# A minibinder against the loops of a KANL3/Tex30 hydrolase-like protein

A phenylalanine sat in a loop of the target, an aromatic ring at a site otherwise rich in prolines, lysines and arginines. The target was a KANL3/Tex30 alpha/beta hydrolase-like domain-containing protein, and the starting design was a 90-residue minibinder.

Target sequence, possibly a single domain: MEVYTTKGGNTDSGPILVLAHGAGAPADSPFMIRLAESLAAQGVTTVRFEFPYMARRRKDGKKRPPDRQPKLLEHYEQVIAEVMAGSLSGRPLFIGGKSMGGRMASLLAADPRLEGRFNGVVCFGYPFHPPGKMDRWRIDHFPAVCCPVLVVQGTRDPFGKPDEVSERVASFKRLQLSWLEGGNHDFLPLAKQPESQEELIQQAAESAASFMGMH

Starting binder: LDENFVDTVSSDKTIKEFQEVAATKSGKKALKAFKTFSDDEQKEFAQKAIATLQDPKKKSLTVKVKSGTFTFNRTEIMLLIVAFLFENYV

A model of the two together, with the target as the first chain:
């Protein structure tokens, strides 16, 4: 299994985030690298991996639809087990990801077989619904998640905006929302906004690190 | 929409173009047809469609499914792949 480890700054006891990529981009995309580096500056160690369809694309260059959900979840669980069997064992364990990757992490955390395994879930740009499809929400598993969940979301994210999301998740006592003003699904701000994408990613990393116990 | 749309499926550009194409007469017809496909037929279509878009010589894709035989041009193929990804994965 190949992984990309970004060590949290000057700590051997900080939290570990096993961080999944989104549907279209690999584990070393600019977004994923920037997020991992920003989390490391906050003392969070990230371990990035690729789902089988993306690892296969890396080897042969051929684009494919993502693996089906059972295969995504099985692989993610295997990666987590291998990571925590190594030198990172005993550290606080968080799982999460970008978009699809975050949704897979939240589904793992809702699995009764894995109850108690995770200190929390962090979703970066959660795909609450397909754009324009307000009757197709992807939130029914959250009541089964027994650990804290943080969702860091751009306020312009077409997969879930504040007015659409806030009431729908209000009853999920373990779910926290952190809004990135002006950010879209990739945390890209409006052109006339003073923040850069890098600054919105930095804000996301700061919120996530605080959630994971770093101050 | 371009052939690298899988890499940028969640970008503002791809989402805007998807919504614009989906609103056309051709897009509505293609989406209506695609809704008649079973889950397995949609997955098989997505695989063939991505392969079709990677070959610039191919201008269309014809598929035979339980509900009929359908031919989609490259724009309709891109639309349907994006719809499939939004529904199932993103």
């Amino acid at each position: 299994m190949e992984v990309y480890t970004t060590k949290g700054g000057n700590t051997d006891s900080g939290p570990i985030l096993v961080l999944a990529h989104g549907a279209g981009a690999p584990a070393d995309s600019p977004f994923m690298i920037r997020l991992a580096e920003s989390l490391a500056a906050q003392g969070v160690t990230t371990v990035r991996f690729e789902f089988p369809y993306m690892a296969r694309r890396r080897k042969d260059g051929k684009k494919r639809p993502p693996d089906r959900q059972p295969k995504l979840l099985e692989h993610y669980e295997q990666v987590i087990a291998e990571v925590m069997a190594g030198s990172l064992s005993g550290r606080p364990l968080f799982i999460g990801g970008k978009s699809m990757g975050g949704r897979m992490a939240s589904l793992l955390a809702a699995d009764p077989r894995l109850e108690g395994r995770f200190n929390g879930v962090v979703c970066f740009g959660y795909p609450f619904h397909p754009p324009g499809k307000m009757d197709r929400w992807r939130i029914d598993h959250f009541p089964a998640v027994c650990c804290p969940v943080l969702v860091v979301q751009g306020t312009r994210d077409p997969f879930g905006k504040p007015d659409e999301v806030s009431e729908r998740v209000a009853s999920f006592k373990r779910l926290q929302l952190s809004w990135l003003e002006g950010g879209n699904h990739d945390f890209l701000p409006l052109a006339k906004q003073p923040e850069s994408q890098e600054e919105l990613i930095q804000q996301a990393a700061e919120s996530a690190a605080s959630f994971m116990g770093m101050h | 929409l371009d052939e690298n749309f899988v890499d940028t499926v969640s970008s503002d550009k791809t989402i805007k173009e998807f919504q614009e194409v989906a609103a056309t007469k051709s897009g509505k017809k293609a989406l209506k047809a695609f809704k008649t496909f079973s889950d397995d037929e949609q997955k098989e279509f997505a695989q063939k469609a991505i392969a079709t878009l990677q070959d610039p010589k191919k201008k269309s894709l014809t598929v035979k499914v339980k509900s009929g035989t359908f031919t989609f041009n490259r724009t309709e193929i891109m639309l349907l792949i994006v719809a499939f990804l939004f529904e199932n994965y993103v």

Every structure and binding outcome here was predicted by computation rather than measured. Each mutant was made from the best design so far and compared with it.

## The binder's early loop and first helix

The edit S10→T changed a binder loop serine that rested against the target's F159 and H185. With threonine in place, the binder was predicted to bind about as before. T10 kept both contacts and added a hydrogen bond to the target's D186, which apparently brought little net benefit. The serine stayed.

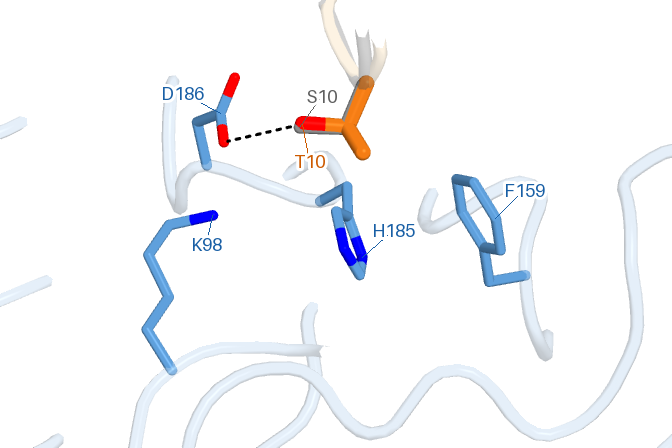
S10→T, with the old side chain in gray, the new one in orange, and target residues K98, F159, H185 and D186 in blue. Only one of the repeated predictions is pictured each time, with dashes for its possible hydrogen bonds; the text counts only contacts that most of the models share.

In I15→L/Q54→Y, the first edit replaced an isoleucine nestled against the target's P131, P158 and F159. The second replaced a helix 3 glutamine that grazed the target's K62 and K63. Swapping in the pair left a much weaker predicted binder, and both edits were dropped. No reliable pose emerged, and either edit could have been responsible.

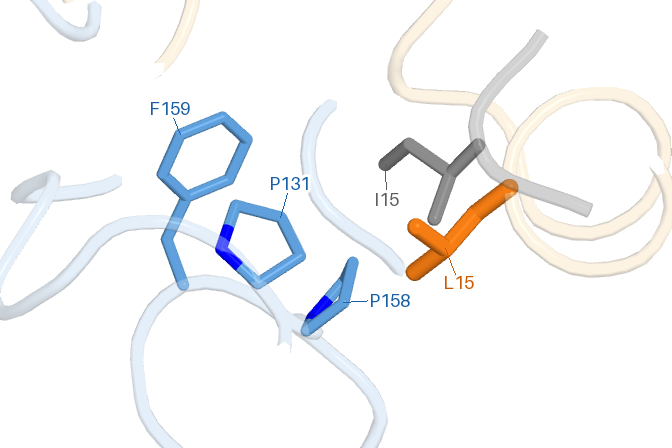
I15→L beside target residues P131, P158 and F159.

D12→E lengthened a helix 1 aspartate that formed a salt bridge with the target's R156 and both touched and hydrogen-bonded to its N184. This mutant was a weaker predicted hit than the best design so far and was set aside. Its placement was uncertain, but since the charge was unchanged, the shorter reach of aspartate probably suited these partners better.

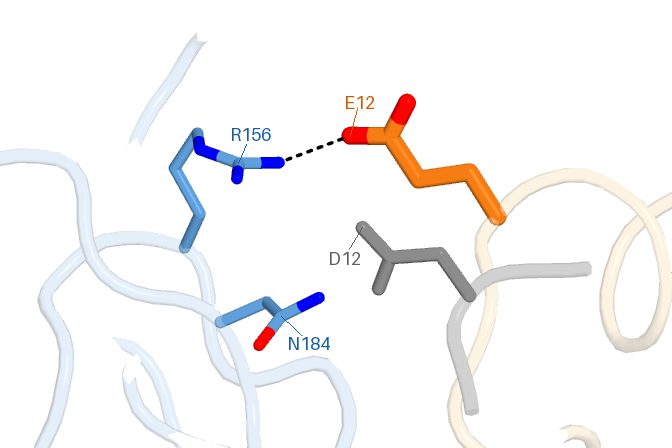
D12→E with the target's R156 and N184.

## Helices 3 and 4 along the basic loops

E87→R reversed the charge of a helix 4 glutamate that lay against the target's R136, formed a salt bridge with it, and shared a backbone hydrogen bond with its R138. The edit was predicted to impair binding severely and was not kept. The model found no convincing complex, plausibly because an attraction had become a repulsion among the target's arginines.

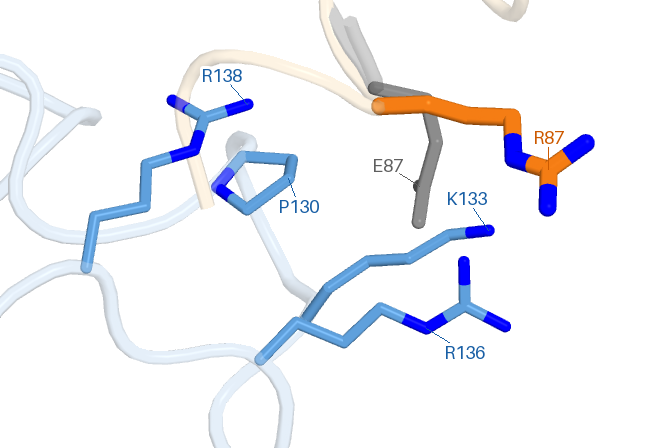
E87→R laid onto the earlier design's pose, near target residues P130, K133, R136 and R138.

Q54→V changed only the binder glutamine that brushed the target's K62 and K63. Predicted binding went sharply downward, so the glutamine remained. No dependable pose was found, and such faint contacts did not explain the loss. The result did show that position 54 was sensitive on its own, so the earlier double mutant could not be blamed simply on leucine.

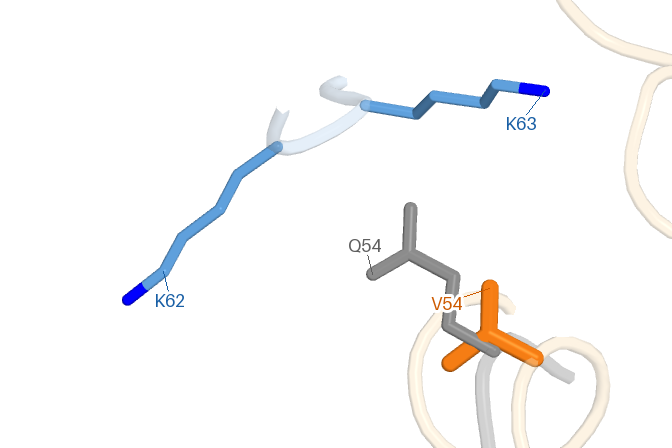
Q54→V beside the target's K62 and K63.

F84→M replaced a helix 4 phenylalanine that made only glancing contact with the target's P65. With methionine there, the binder was predicted to bind far more loosely, and the edit was discarded. The complex was poorly defined, and the old contact offered little explanation. The ring may have supported the binder's own fold.

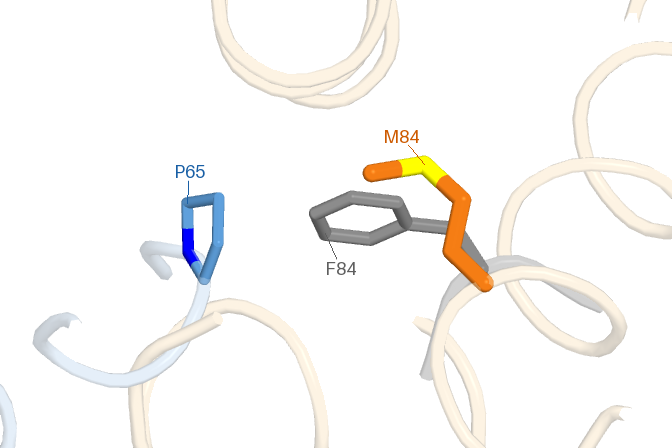
F84→M overlaid on the earlier design's pose, with the target's P65.

## The target's F159 patch and its neighbors

I15→E put an acid where the binder's isoleucine met the target's P131, P158 and F159. The swap left a far weaker binder in the prediction and was rejected. There was no trustworthy pose to inspect. Two prolines and a phenyl ring offer little compensation for stripping water from a carboxylate, which was the likely cost.

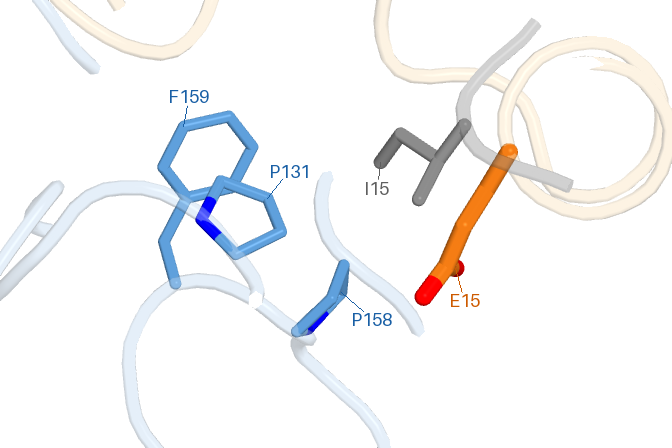
I15→E among target residues P131, P158 and F159.

D12→E/F86→E combined two changes. The binder's D12 had paired with the target's R156 and N184, while its F86 had leaned on the target's P131 and F159 and made a backbone hydrogen bond to R138. The mutant was a much weaker predicted hit than the best design so far, and neither edit was retained. It could not be placed with confidence. Because D12→E alone had cost less, putting a charge on the nonpolar patch probably added to the damage.

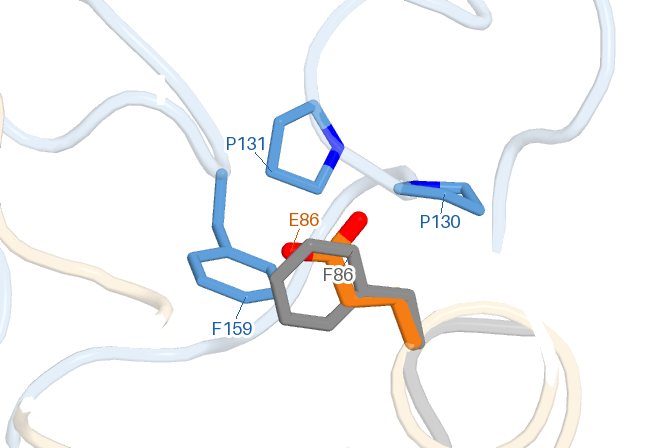
F86→E with the target's P130, P131 and F159.

E87→W placed a bulky aromatic where the binder's glutamate had paired with the target's R136 and made a backbone bond to R138. The edit was expected to impair binding greatly and was dropped. No clear pose emerged. Since tryptophan is neutral, repulsion could not explain both results at this position, and loss of the acid seemed the common cause.

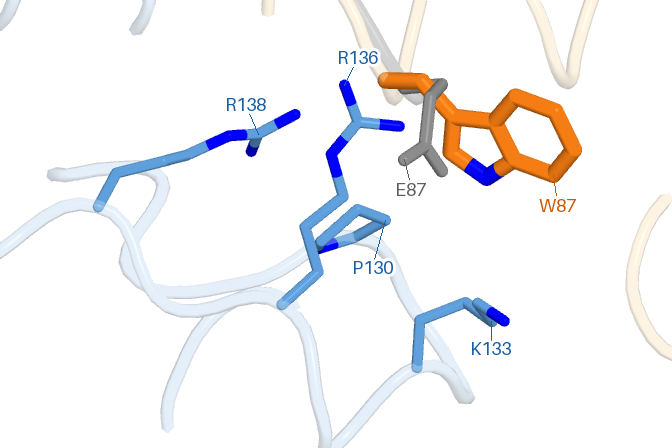
E87→W near target residues P130, K133, R136 and R138.

## The target's K63 to P65 stretch

I50→D replaced a helix 3 isoleucine lying along the target's K63, R64 and P65. Computed binding fell steeply, and the isoleucine stayed. The mutant had no reliable pose. An acid might seem suited to basic neighbors, but lysine and arginine have long hydrocarbon stems, and together with proline they probably presented a nonpolar surface here.

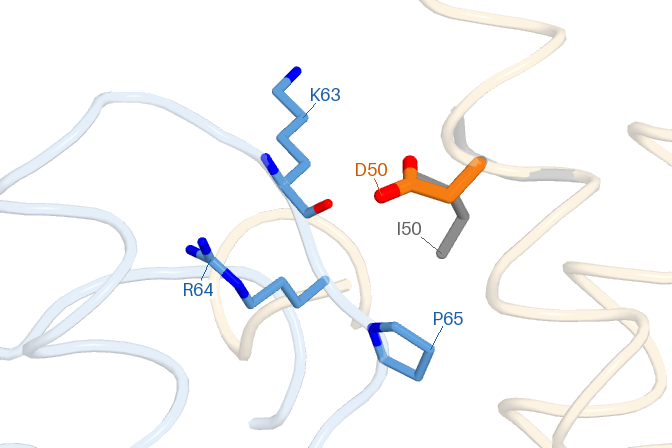
I50→D laid onto the earlier design's pose, beside the target's K63, R64 and P65.

## The binder loop facing the target's H185

S10→G removed the binder side chain that rested on the target's F159 and H185. With glycine in place, the binder was predicted to bind more tightly, and this mutant became the best design so far. G10 only skimmed the target's F159, H185 and D186, and elsewhere the binder's K43 no longer lay against the target's R68. The contacts did not clearly explain the gain. Glycine may have let the loop adopt a shape less accessible to serine or threonine.

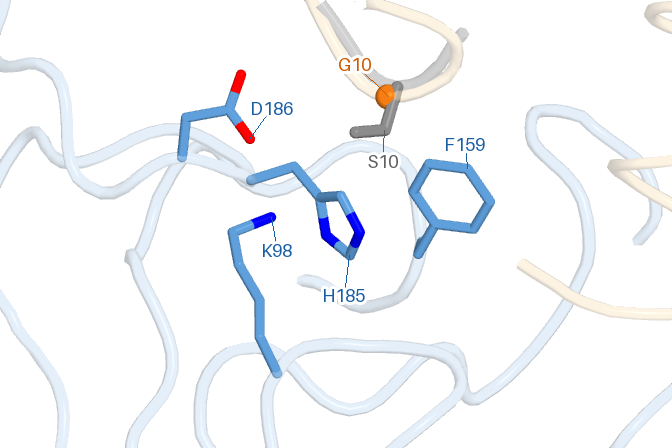
S10→G with target residues K98, F159, H185 and D186.

## The end of helix 4

E87→T, made with G10 in place, shortened and neutralized the binder glutamate that formed a salt bridge with the target's R136. Swapping it in left a much weaker predicted binder, so E87 stayed. T87 made a backbone hydrogen bond to the target's R138 but no salt bridge, and the binder's K43 settled back against the target's R68. Arginine, tryptophan and threonine had all fared badly, suggesting that the negative charge mattered.

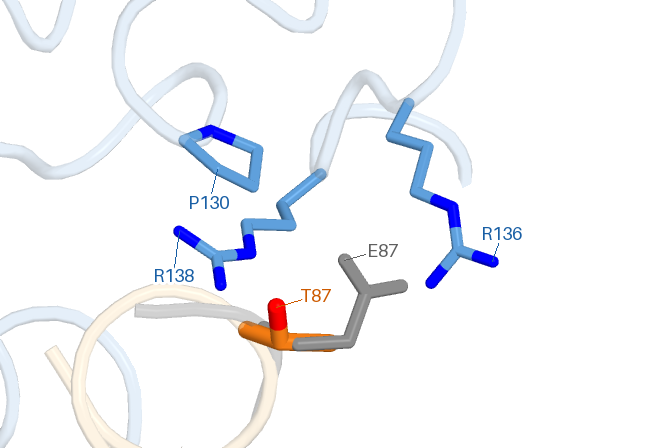
E87→T beside the target's P130, R136 and R138.

L85→P changed a binder leucine that sat against the target's P66. The mutant was a far weaker computed hit than the best design so far and was abandoned. Its pose was unresolved. Proline lacks the backbone hydrogen that a helix uses for bonding, so it probably distorted this contact-rich end of helix 4.

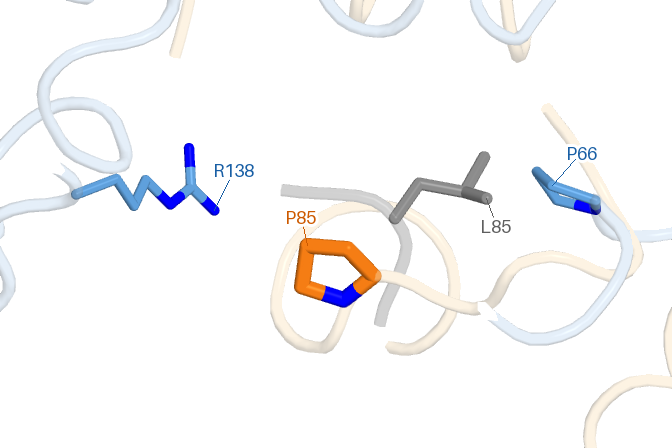
L85→P overlaid on the earlier design's pose, with the target's P66 and R138.

## Binder helices against the target's prolines

I15→V trimmed one carbon from the binder residue touching the target's P131, P158 and F159. The edit made essentially no difference to predicted binding and was not carried forward. V15 kept both prolines but lost F159, while the binder's K43 again met the target's R68. The patch apparently tolerated a smaller nonpolar side chain with the same branching next to the backbone.

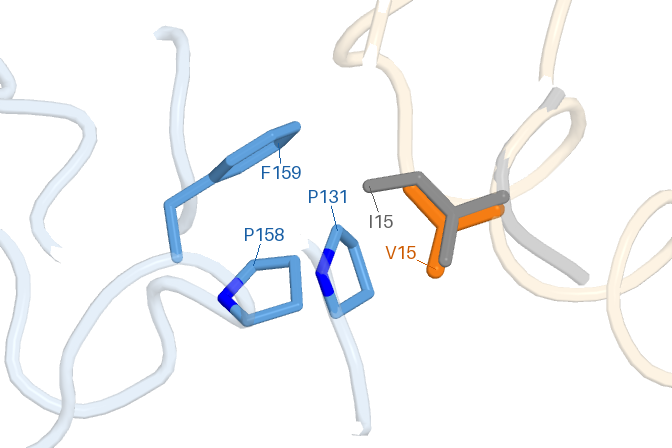
I15→V with target residues P131, P158 and F159.

K43→Y/A83→E altered binder helices 3 and 4. K43 had touched the target's P65 and hydrogen-bonded to the backbone of its P66, but sat close to the like charge of its R68. A83 had no consistent target contact. Predicted binding moved strongly upward, and both edits were kept. Y43 lay against the target's P65 and R68, and E83 formed a salt bridge with its K133. Relief of repulsion, aromatic packing and the new charge pair could all have helped, but neither edit was tested alone.

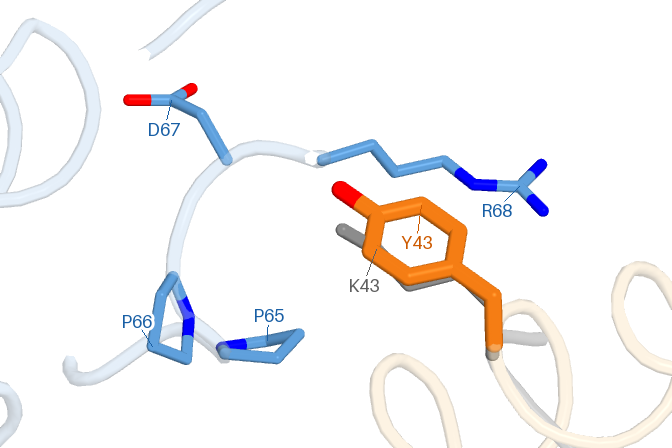
K43→Y beside target residues P65, P66, D67 and R68.

## What this target wants from a binder

The best design overall carried S10→G/K43→Y/A83→E. It was predicted to bind far better than the start, with a confidently modelled interface.

Final binder: LDENFVDTVGSDKTIKEFQEVAATKSGKKALKAFKTFSDDEQYEFAQKAIATLQDPKKKSLTVKVKSGTFTFNRTEIMLLIVEFLFENYV

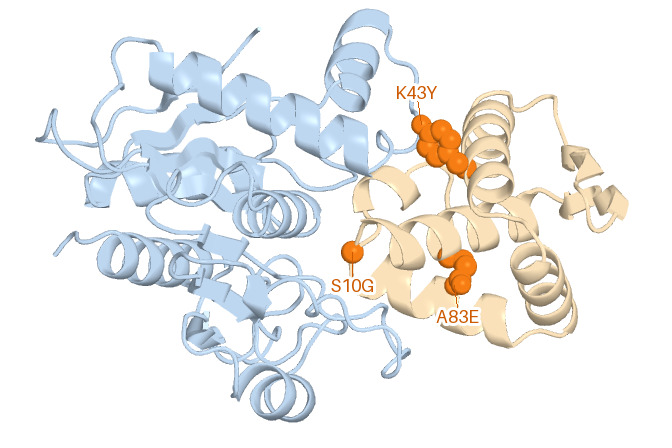
The whole final complex, with the target in pale blue, the binder in pale orange, and side chains that differ from the start as orange spheres.

The predictions favored binder acids facing the target's basic groups: a short aspartate at 12 for R156, and a glutamate at 87 for R136. They also favored, as a pair, a glutamate at 83 for the target's K133 and a tyrosine at 43 against its P65 and R68. The binder's D7 and D40 made further salt bridges but were never edited.

On the nonpolar surfaces, the predictions favored isoleucine or valine at binder position 15 and phenylalanine at 86, both on the patch around the target's P131 and F159. The binder's I50 and L85 likewise covered the target's P65 and P66, and glycine was preferred at binder position 10.

The models argued against acids at binder positions 15, 50 and probably 86, against losing the acid at 87, and against proline at 85. They also favored keeping the binder's Q54 and F84, although both had scarcely touched the target at the start.